How does a small antibody domain grip a patch that offers a little of everything? The target is the DUF6916 domain-containing protein from Gammaproteobacteria, and the site pairs strands with nearby loops. One lysine, K16, brings a positive charge, while E15, D55 and E69 bring negative ones. I13, L31, I52 and F57 are greasy; N25, Q26, Q28, T30, S32 and S54 are polar; G14 and G56 have no side chain, so they offer mostly backbone. A binder has to match charge with charge, cover the greasy spots and satisfy the polar groups, all at once.

The binder is a nanobody, with three variable loops (CDR1, CDR2 and CDR3) on a framework. Residues are numbered sequentially along each chain, not by an antibody scheme. Structures and outcomes alike are computed, not measured: the effect of each substitution is inferred from how a structure prediction model rates the interface. Whether any of these designs really binds is unknown.

The target: MDSYNFRNLTSIIGEKITVTDKQGNQVQLTLSSVTKNKIDGEQWEAFTASYIGSDGFHIPQGTYSFKHELFGEKQLFLVPNSQTSYETVVTRERANLAEA
The starting nanobody: QVQLQESGGGLVQAGGSLRLSCAVSGSVSSIYTTGWYRQAPGKQREFVASILDGGETFYRDSVKGRFTISRDNAKNTVYLQMNSLKPEDTAVYYCNADTALLRGTGKAQDYWGQGTQVTVSS

The predicted pose of the binder on its target:
């Protein structure tokens, strides 16, 4: 099961997530909220995680490694919303099974 | 280097209050977030509250409404006001501070205090 999921992220709101680029540069972002997207349901897992960074850096749009003890390491596409705010969107089809 | 010194722990009856202090010294201008974690015997350390350099605050759900984190920039001190304490709040409370990412192969620098015991009796 993918540990980067709505339930796990909701349990760590306020905690720091390490974000690493391809050159090994790392920053920390704070997970500020997690919201289920409209399409989330039996066929799709869909949610948006929002993050806050520091005024001391800005992360351009792109794919980065996200790391936290609870979900391990995931490659995620990050979109900046402002100088210090960012989001990732997960949309993935659930396996064609009746399980969550 | 950053040094963190906690104070304010102790023994208190359920329903009581304590205020923890974390004095931060050294290279304080590079700190991105300061916060509190706690660890009870036999359990993993868990997040309690944090305050970002922009002033945003976050709380673990089980303490929201009872605990308040704040910062006095003139004193470089972060406080955790703990009200309506419950026996399940019993733990060693650690102050934590993280810096912005350093260049190269470095990881974010995080700093921890030695911890202060909070014991809530029923």
């Amino acid at each position: 099961m993918d540990s980067y999921n709505f339930r796990n992220l909701t349990s760590i709101i306020g905690e720091k997530i390490t974000v690493t680029d391809k050159q090994g540069n790392q920053v920390q972002l704070t997970l500020s909220s997690v919201t289920k997207n409209k399409i989330d349901g039996e066929q799709w897992e869909a949610f948006t995680a929002s993050y806050i960074g520091s005024d001391g850096f800005h992360i351009p749009q792109g794919t980065y490694s996200f790391k936290h003890e609870l979900f391990g390491e995931k490659q995620l596409f990050l979109v900046p919303n402002s100088q210090t705010s960012y989001e990732t969107v997960v949309t993935r089809e659930r396996a064609n099974l009746a399980e969550a | 280097q950053v040094q963190l010194q906690e104070s304010g722990g102790g023994l208190v009856q359920a329903g009581g209050s304590l205020r923890l202090s974390c004095a931060v010294s050294g290279s304080v201008s590079s700190i991105y977030t300061t916060g509190w974690y706690r660890q009870a015997p036999g359990k993993q350390r868990e997040f309690v509250a944090s305050i970002l350099d922009g002033g945003e605050t976050f709380y673990r759900d089980s303490v929201k409404g009872r605990f308040t984190i704040s910062r006095d920039n003139a004193k470089n001190t972060v406080y955790l006001q703990m009200n309506s304490l419950k026996p399940e709040d019993t733990a060693v409370y650690y102050c934590n501070a993280d810096t912005a990412l350093l260049r190269g192969t470095g990881k974010a620098q995080d700093y921890w205090g030695q911890g202060t015991q909070v014991t809530v009796s029923s």

Each round changes the running best, and a substitution is kept only if the prediction improves.

Round 1 concerns Y32 in CDR1. Its ring lies against the target's Q28, G53 and S54, and its side chain hydrogen-bonds to T30 and to the backbone of T30 and I52. The substitution is Y32E. After Y32E, how well does this binder bind?

Result: Probably much less well than before, so Y32 stays. The model no longer places E32 with confidence. A likely reason is that glutamate swaps an aromatic ring for a negative charge, giving up the broad contact surface.

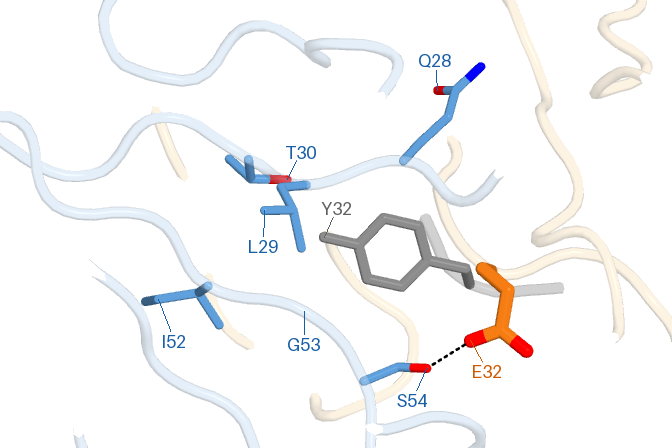
Close-up of Y32E, with the old side chain in gray, the new one in orange and target residues including Q28, T30, I52 and S54 in blue. In every panel, a dashed line is a polar contact in that particular model; only those that persist from model to model count as bonds in the text.

Round 2 pairs Y32I with L101S. Y32 has the contacts just described; L101, in CDR3, only grazes the target's Q26 and V27. Which better describes the Y32I, L101S variant: a stronger binder than the running best, or a weaker one?

Result: Neither; it is predicted to bind about equally well, and the running best is unchanged. I32 rests on S54 and F57, while S101 still grazes Q26. Perhaps greasy contact with F57 makes up for the lost hydrogen bonds, though the pair was not separated.

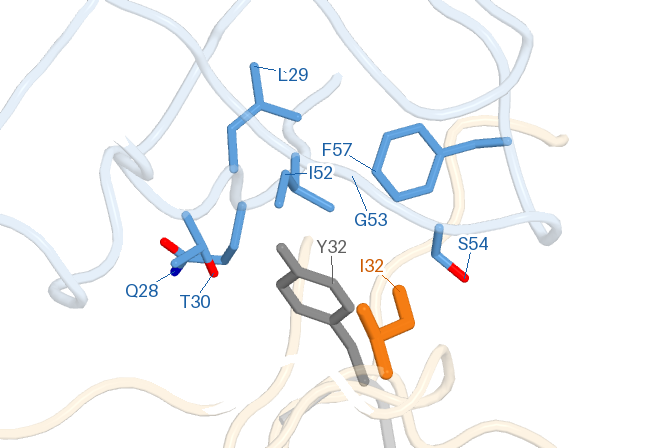
Close-up of Y32I, with target residues including Q28, T30, I52, S54 and F57.

Round 3 returns to Y32, with the same contacts, and tries Y32M alone. Is the Y32M variant worse at binding than the running best?

Result: Yes, it is predicted to be worse, and Y32 stays. M32 has no reliably predicted position. Methionine lacks tyrosine's ring and hydroxyl, but so does isoleucine, which came out level alongside L101S, so that loss alone may not explain the drop.

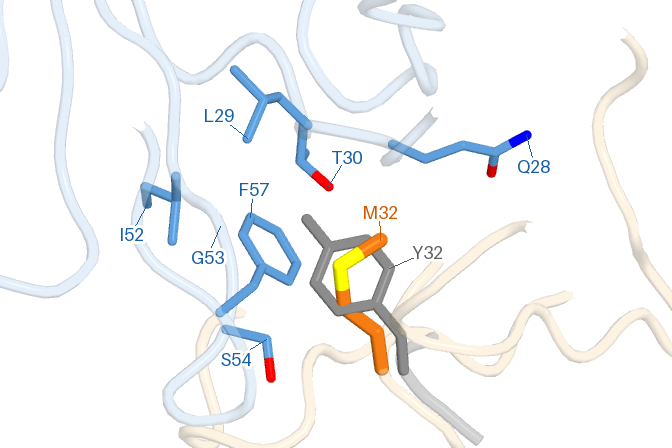
Close-up of Y32M, with target residues including Q28, T30, I52, S54 and F57.

Round 4 pairs S30R in CDR1 with K107Y in CDR3. S30 has no lasting contact with the target, and K107 just brushes Q26. Hey, S30R with K107Y: good idea or bad idea for binding?

Result: Good idea; predicted affinity rises, and R30 and Y107 join the running best. Y107 now sits firmly against Q26, R30 still finds no steady partner, and the binder's A108 loses its contact with Q28. Tyrosine's larger, flat surface may help at Q26, but the two substitutions cannot be credited separately.

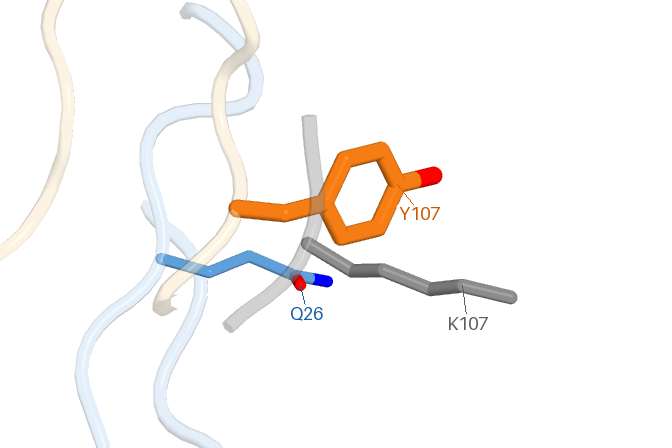
Close-up of K107Y, with the target's Q26.

Round 5 turns to D98 in CDR3, which lies along the target's K16 and forms a salt bridge with it. The substitution is D98Y. After D98Y, how well does this binder bind?

Result: Probably less well than before, so D98 stays. Y98 leans on V27 and Q28 and hydrogen-bonds to the backbone of Q28. The pose shifts too: R30 gains a salt bridge with D55 and the binder's D110 a hydrogen bond to Q28, while Y32 leaves Q28. The likely cost is charge, since neutral tyrosine cannot pair with K16 as aspartate does.

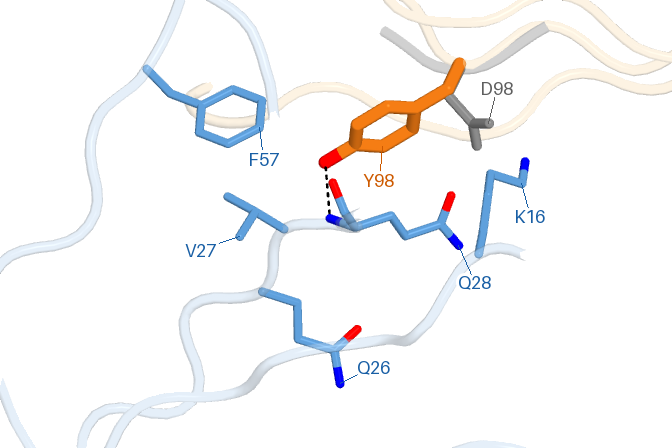
Close-up of D98Y, with target residues including K16, V27, Q28 and F57.

Round 6 combines Y32N, D98E and L101E. Y32 covers Q28, G53 and S54, D98 holds K16 by contact and salt bridge, and L101 now sits against V27. Which better describes the Y32N, D98E, L101E variant: a stronger binder than the running best, or a weaker one?

Result: A much weaker one, by prediction, and nothing is carried forward. None of the three new side chains is placed with confidence. D98E keeps the negative charge, so the lost ring at 32 or the new charge beside V27 may matter more, but this round cannot separate them.

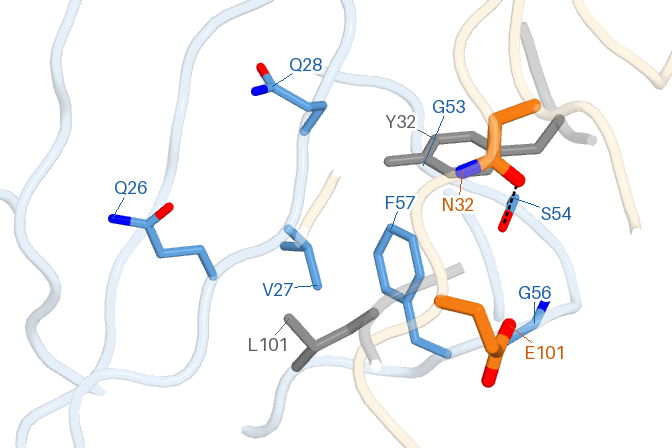
Close-up of Y32N and L101E, with target residues including Q26, V27, Q28, S54 and F57.

Round 7 makes a small change in CDR2. E56 has only a light contact with the target's I52, and E56D shortens the side chain while keeping its charge. Is the E56D variant worse at binding than the running best?

Result: Yes, it is predicted to be worse, so E56 stays. D56 has the same light contact with I52, so the contacts do not explain the drop.

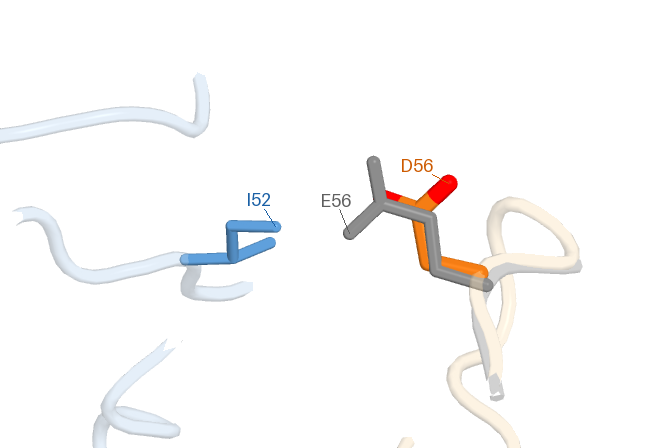
Close-up of E56D, with the target's I52.

Round 8 joins Y32I to L52R. Y32 lies over Q28, G53 and S54, and L52, in CDR2, sits against T30 and I52. Hey, Y32I with L52R: good idea or bad idea for binding?

Result: Bad idea; predicted binding drops sharply, and both original residues stay. Neither new side chain settles into a dependable position. Since Y32I came out level in its earlier pairing, suspicion falls on L52R, which brings a positive charge to greasy I52, though that remains an inference.

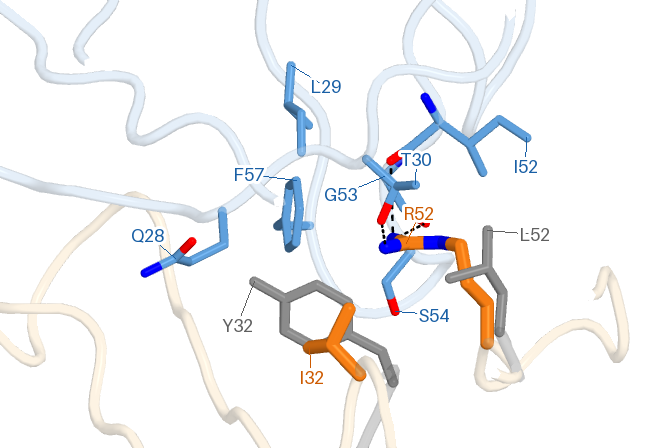
Close-up of L52R and Y32I, with target residues including Q28, T30, I52, S54 and F57.

Round 9 combines Y32L, E56D and F58L. Y32 and E56 have the contacts already described, and F58, in CDR2, spreads over I13, G14, T30 and S32. After Y32L, E56D and F58L, how well does this binder bind?

Result: Probably much less well than before, and the running best stands. All three new residues are poorly defined in the model. Two aromatic rings are lost at once, which may thin out the contact surface, but E56D was also predicted to hurt by itself.

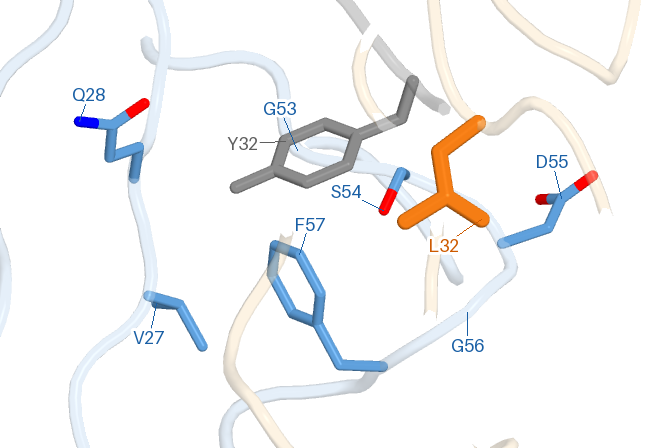
Close-up of Y32L, with target residues including Q28, S54, D55, G56 and F57.

Round 10 combines T33W in CDR1, E56N in CDR2 and Y107F in CDR3. T33 only grazes T30, E56 has its light contact with I52, and Y107 rests on Q26. Which better describes the T33W, E56N, Y107F variant: a stronger binder than the running best, or a weaker one?

Result: A much stronger one, by prediction, and all three substitutions are carried forward. W33 hydrogen-bonds to the backbone of G14 and lies against K16 and T30. N56 touches I52 as lightly as before, and F107 has no steady contact. The large aromatic side chain at 33 is the likeliest source of the gain, but it was not tested alone.

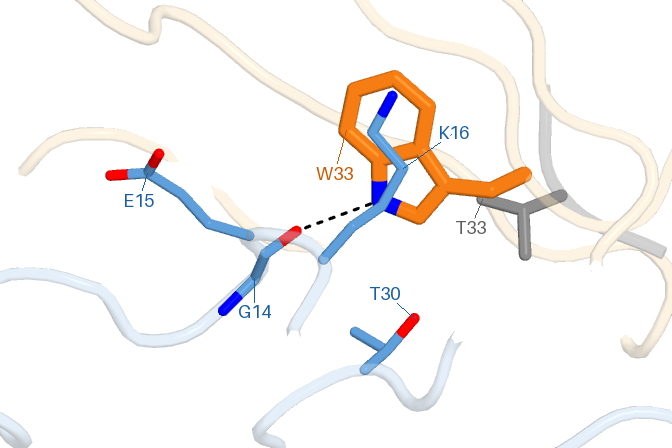
Close-up of T33W, with the target's G14, E15, K16 and T30.

Round 11 combines Y32K, F58L and G104R. Y32 has its ring contacts and hydrogen bonds, F58 covers I13, G14, T30 and S32, and G104, in CDR3, skims G24 and Q26. Is the Y32K, F58L, G104R variant worse at binding than the running best?

Result: Yes, it is predicted to be much worse, and none is kept. K32 merely touches S54, L58 keeps only G14 and S32, and R104 skims G24 and N25. L101 gains F57, but A100 loses it, and D98 loses a hydrogen bond to Q28. Replacing two rings with side chains that cover less is a plausible cause, though the three changes are not separated.

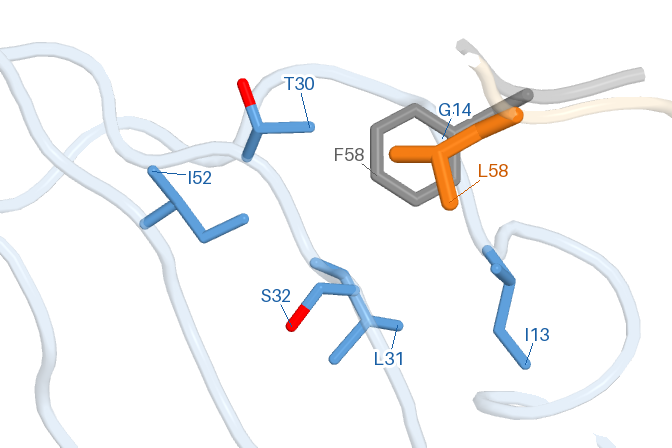
Close-up of F58L, with target residues including I13, G14, T30, S32 and I52.

Round 12 pairs S50N with D98W. S50, in CDR2, hydrogen-bonds to the backbone of G14; D98 holds K16 by contact and salt bridge and hydrogen-bonds to Q28. Hey, S50N with D98W: good idea or bad idea for binding?

Result: Bad idea; predicted binding drops sharply, and S50 and D98 stay. Neither replacement is confidently placed. Tryptophan has no charge to offer K16, which fits the D98Y result, but S50N may contribute too.

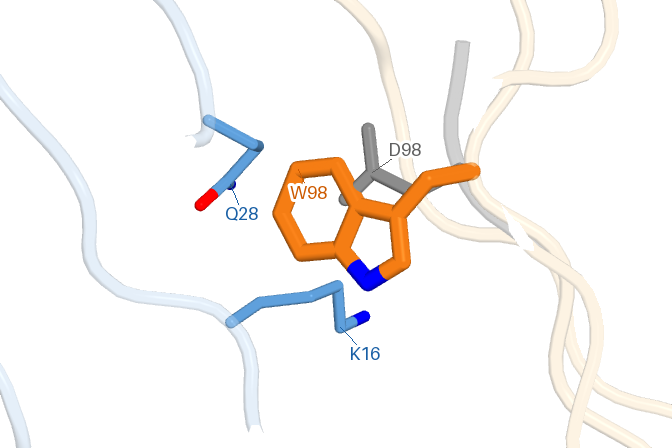
Close-up of D98W, laid onto the earlier design's pose, with the target's K16 and Q28.

Round 13 tests D53P in CDR2. In the running best, D53 sits near the target's D55, which carries the same charge. After D53P, how well does this binder bind?

Result: Probably less well than before, so D53 stays. P53 makes no steady contact. Removing a like charge might be expected to help, so the contacts leave this result unexplained.

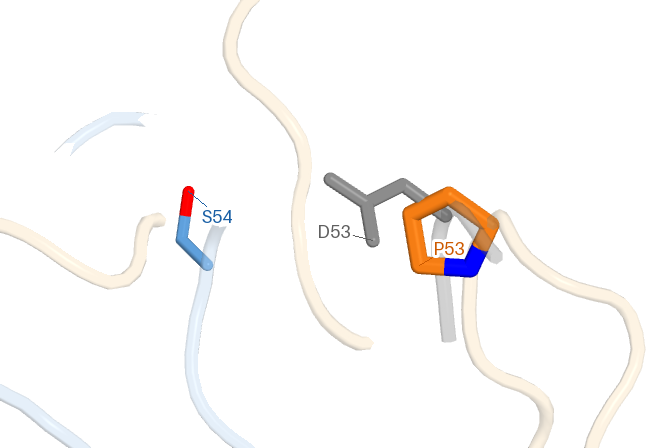
Close-up of D53P, with the target's S54.

Round 14 changes T99 in CDR3, which has no lasting contact with the target. The substitution is T99I. Which better describes the T99I variant: a stronger binder than the running best, or a weaker one?

Result: A stronger one, by prediction, and I99 is carried forward. I99 does not reach the target either, but the pose shifts. R30 gains a hydrogen bond to S54 and a salt bridge with D55, and the binder's Y37 settles against E15, while Y32 gives up Q28 and its hydrogen bonds to T30. The benefit is probably indirect, and the contacts do not show how it arises.

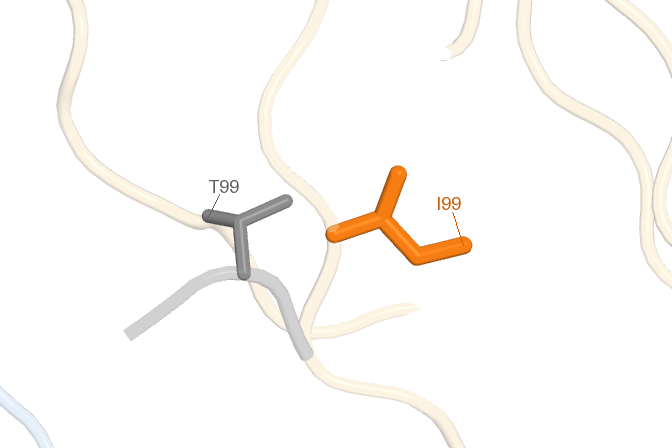
Close-up of T99I, where no target residue is close enough to be drawn.

Round 15 pairs W33Q with F107K. W33 hydrogen-bonds to the backbone of G14 and covers K16 and T30, while F107 skims N25 and Q26. Is the W33Q, F107K variant worse at binding than the running best?

Result: Yes, it is predicted to be much worse, so W33 and F107 stay. Q33 keeps K16 and hydrogen-bonds to T30 but loses G14, and K107 only skims Q26. In the shifted pose, R30 loses S54 and D55 and Y37 loses its hydrogen bond to E15, despite new contacts from Y32, D98 and A100. Glutamine's smaller, non-aromatic side chain is a likely part of the cause.

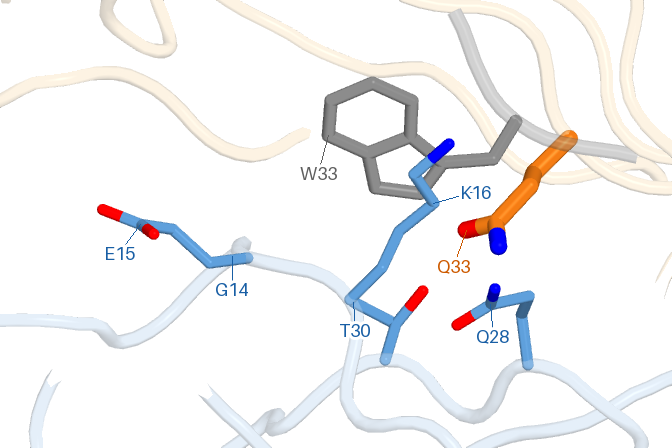
Close-up of W33Q, with target residues including G14, E15, K16, Q28 and T30.

Round 16 returns to S50, which hydrogen-bonds to the backbone of G14, and tries S50Y alone. Hey, S50Y: good idea or bad idea for binding?

Result: Bad idea; predicted binding drops sharply, and S50 stays. Y50 has no trustworthy position. Tyrosine is far bulkier than serine, and probably too large for this spot.

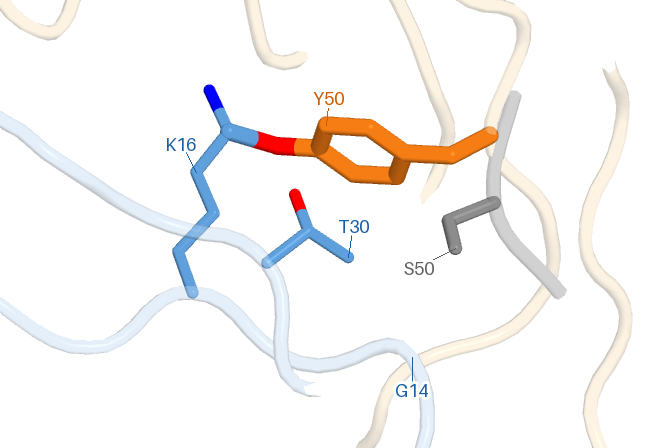
Close-up of S50Y, with the target's G14, K16 and T30.

The overall best is therefore the round 14 design, carrying S30R, T33W, E56N, T99I and K107F (reached by way of tyrosine). It is predicted to bind far better than the start.

The final nanobody: QVQLQESGGGLVQAGGSLRLSCAVSGSVSRIYWTGWYRQAPGKQREFVASILDGGNTFYRDSVKGRFTISRDNAKNTVYLQMNSLKPEDTAVYYCNADIALLRGTGFAQDYWGQGTQVTVSS

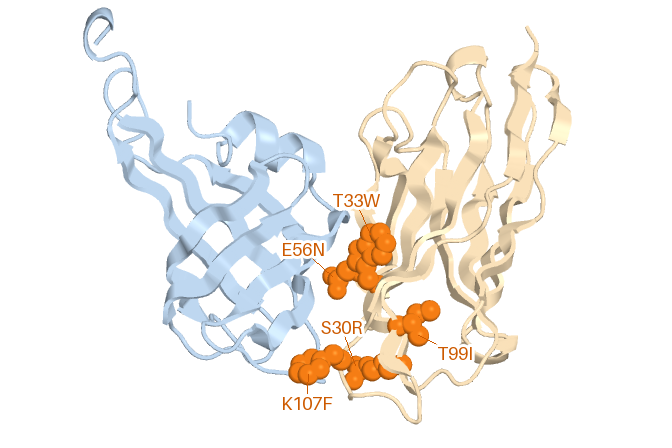
The whole final complex, with the target in pale blue, the binder in pale orange and the side chains that differ from the start as orange spheres.

What does this target want from a binder? The predictions favor a broad aromatic at 33, over G14, K16 and T30, and phenylalanine at 58, over I13, G14, T30 and S32, although neither was tested alone. Tyrosine at 32 was never beaten; isoleucine came level in one pairing, and glutamate did badly by itself. Aspartate at 98 suits K16, and the neutral replacements tried there all fared worse. At 50 a small serine is favored over bulky tyrosine. Leucine at 52 suits T30 and I52, with arginine a probable mistake. Arginine at 30 can pair with D55, though its own share of the gain is unknown. Aspartate at 53 is better kept than replaced by proline. Finally, T99I is a reminder that a residue touching nothing on the target can still change the predicted outcome.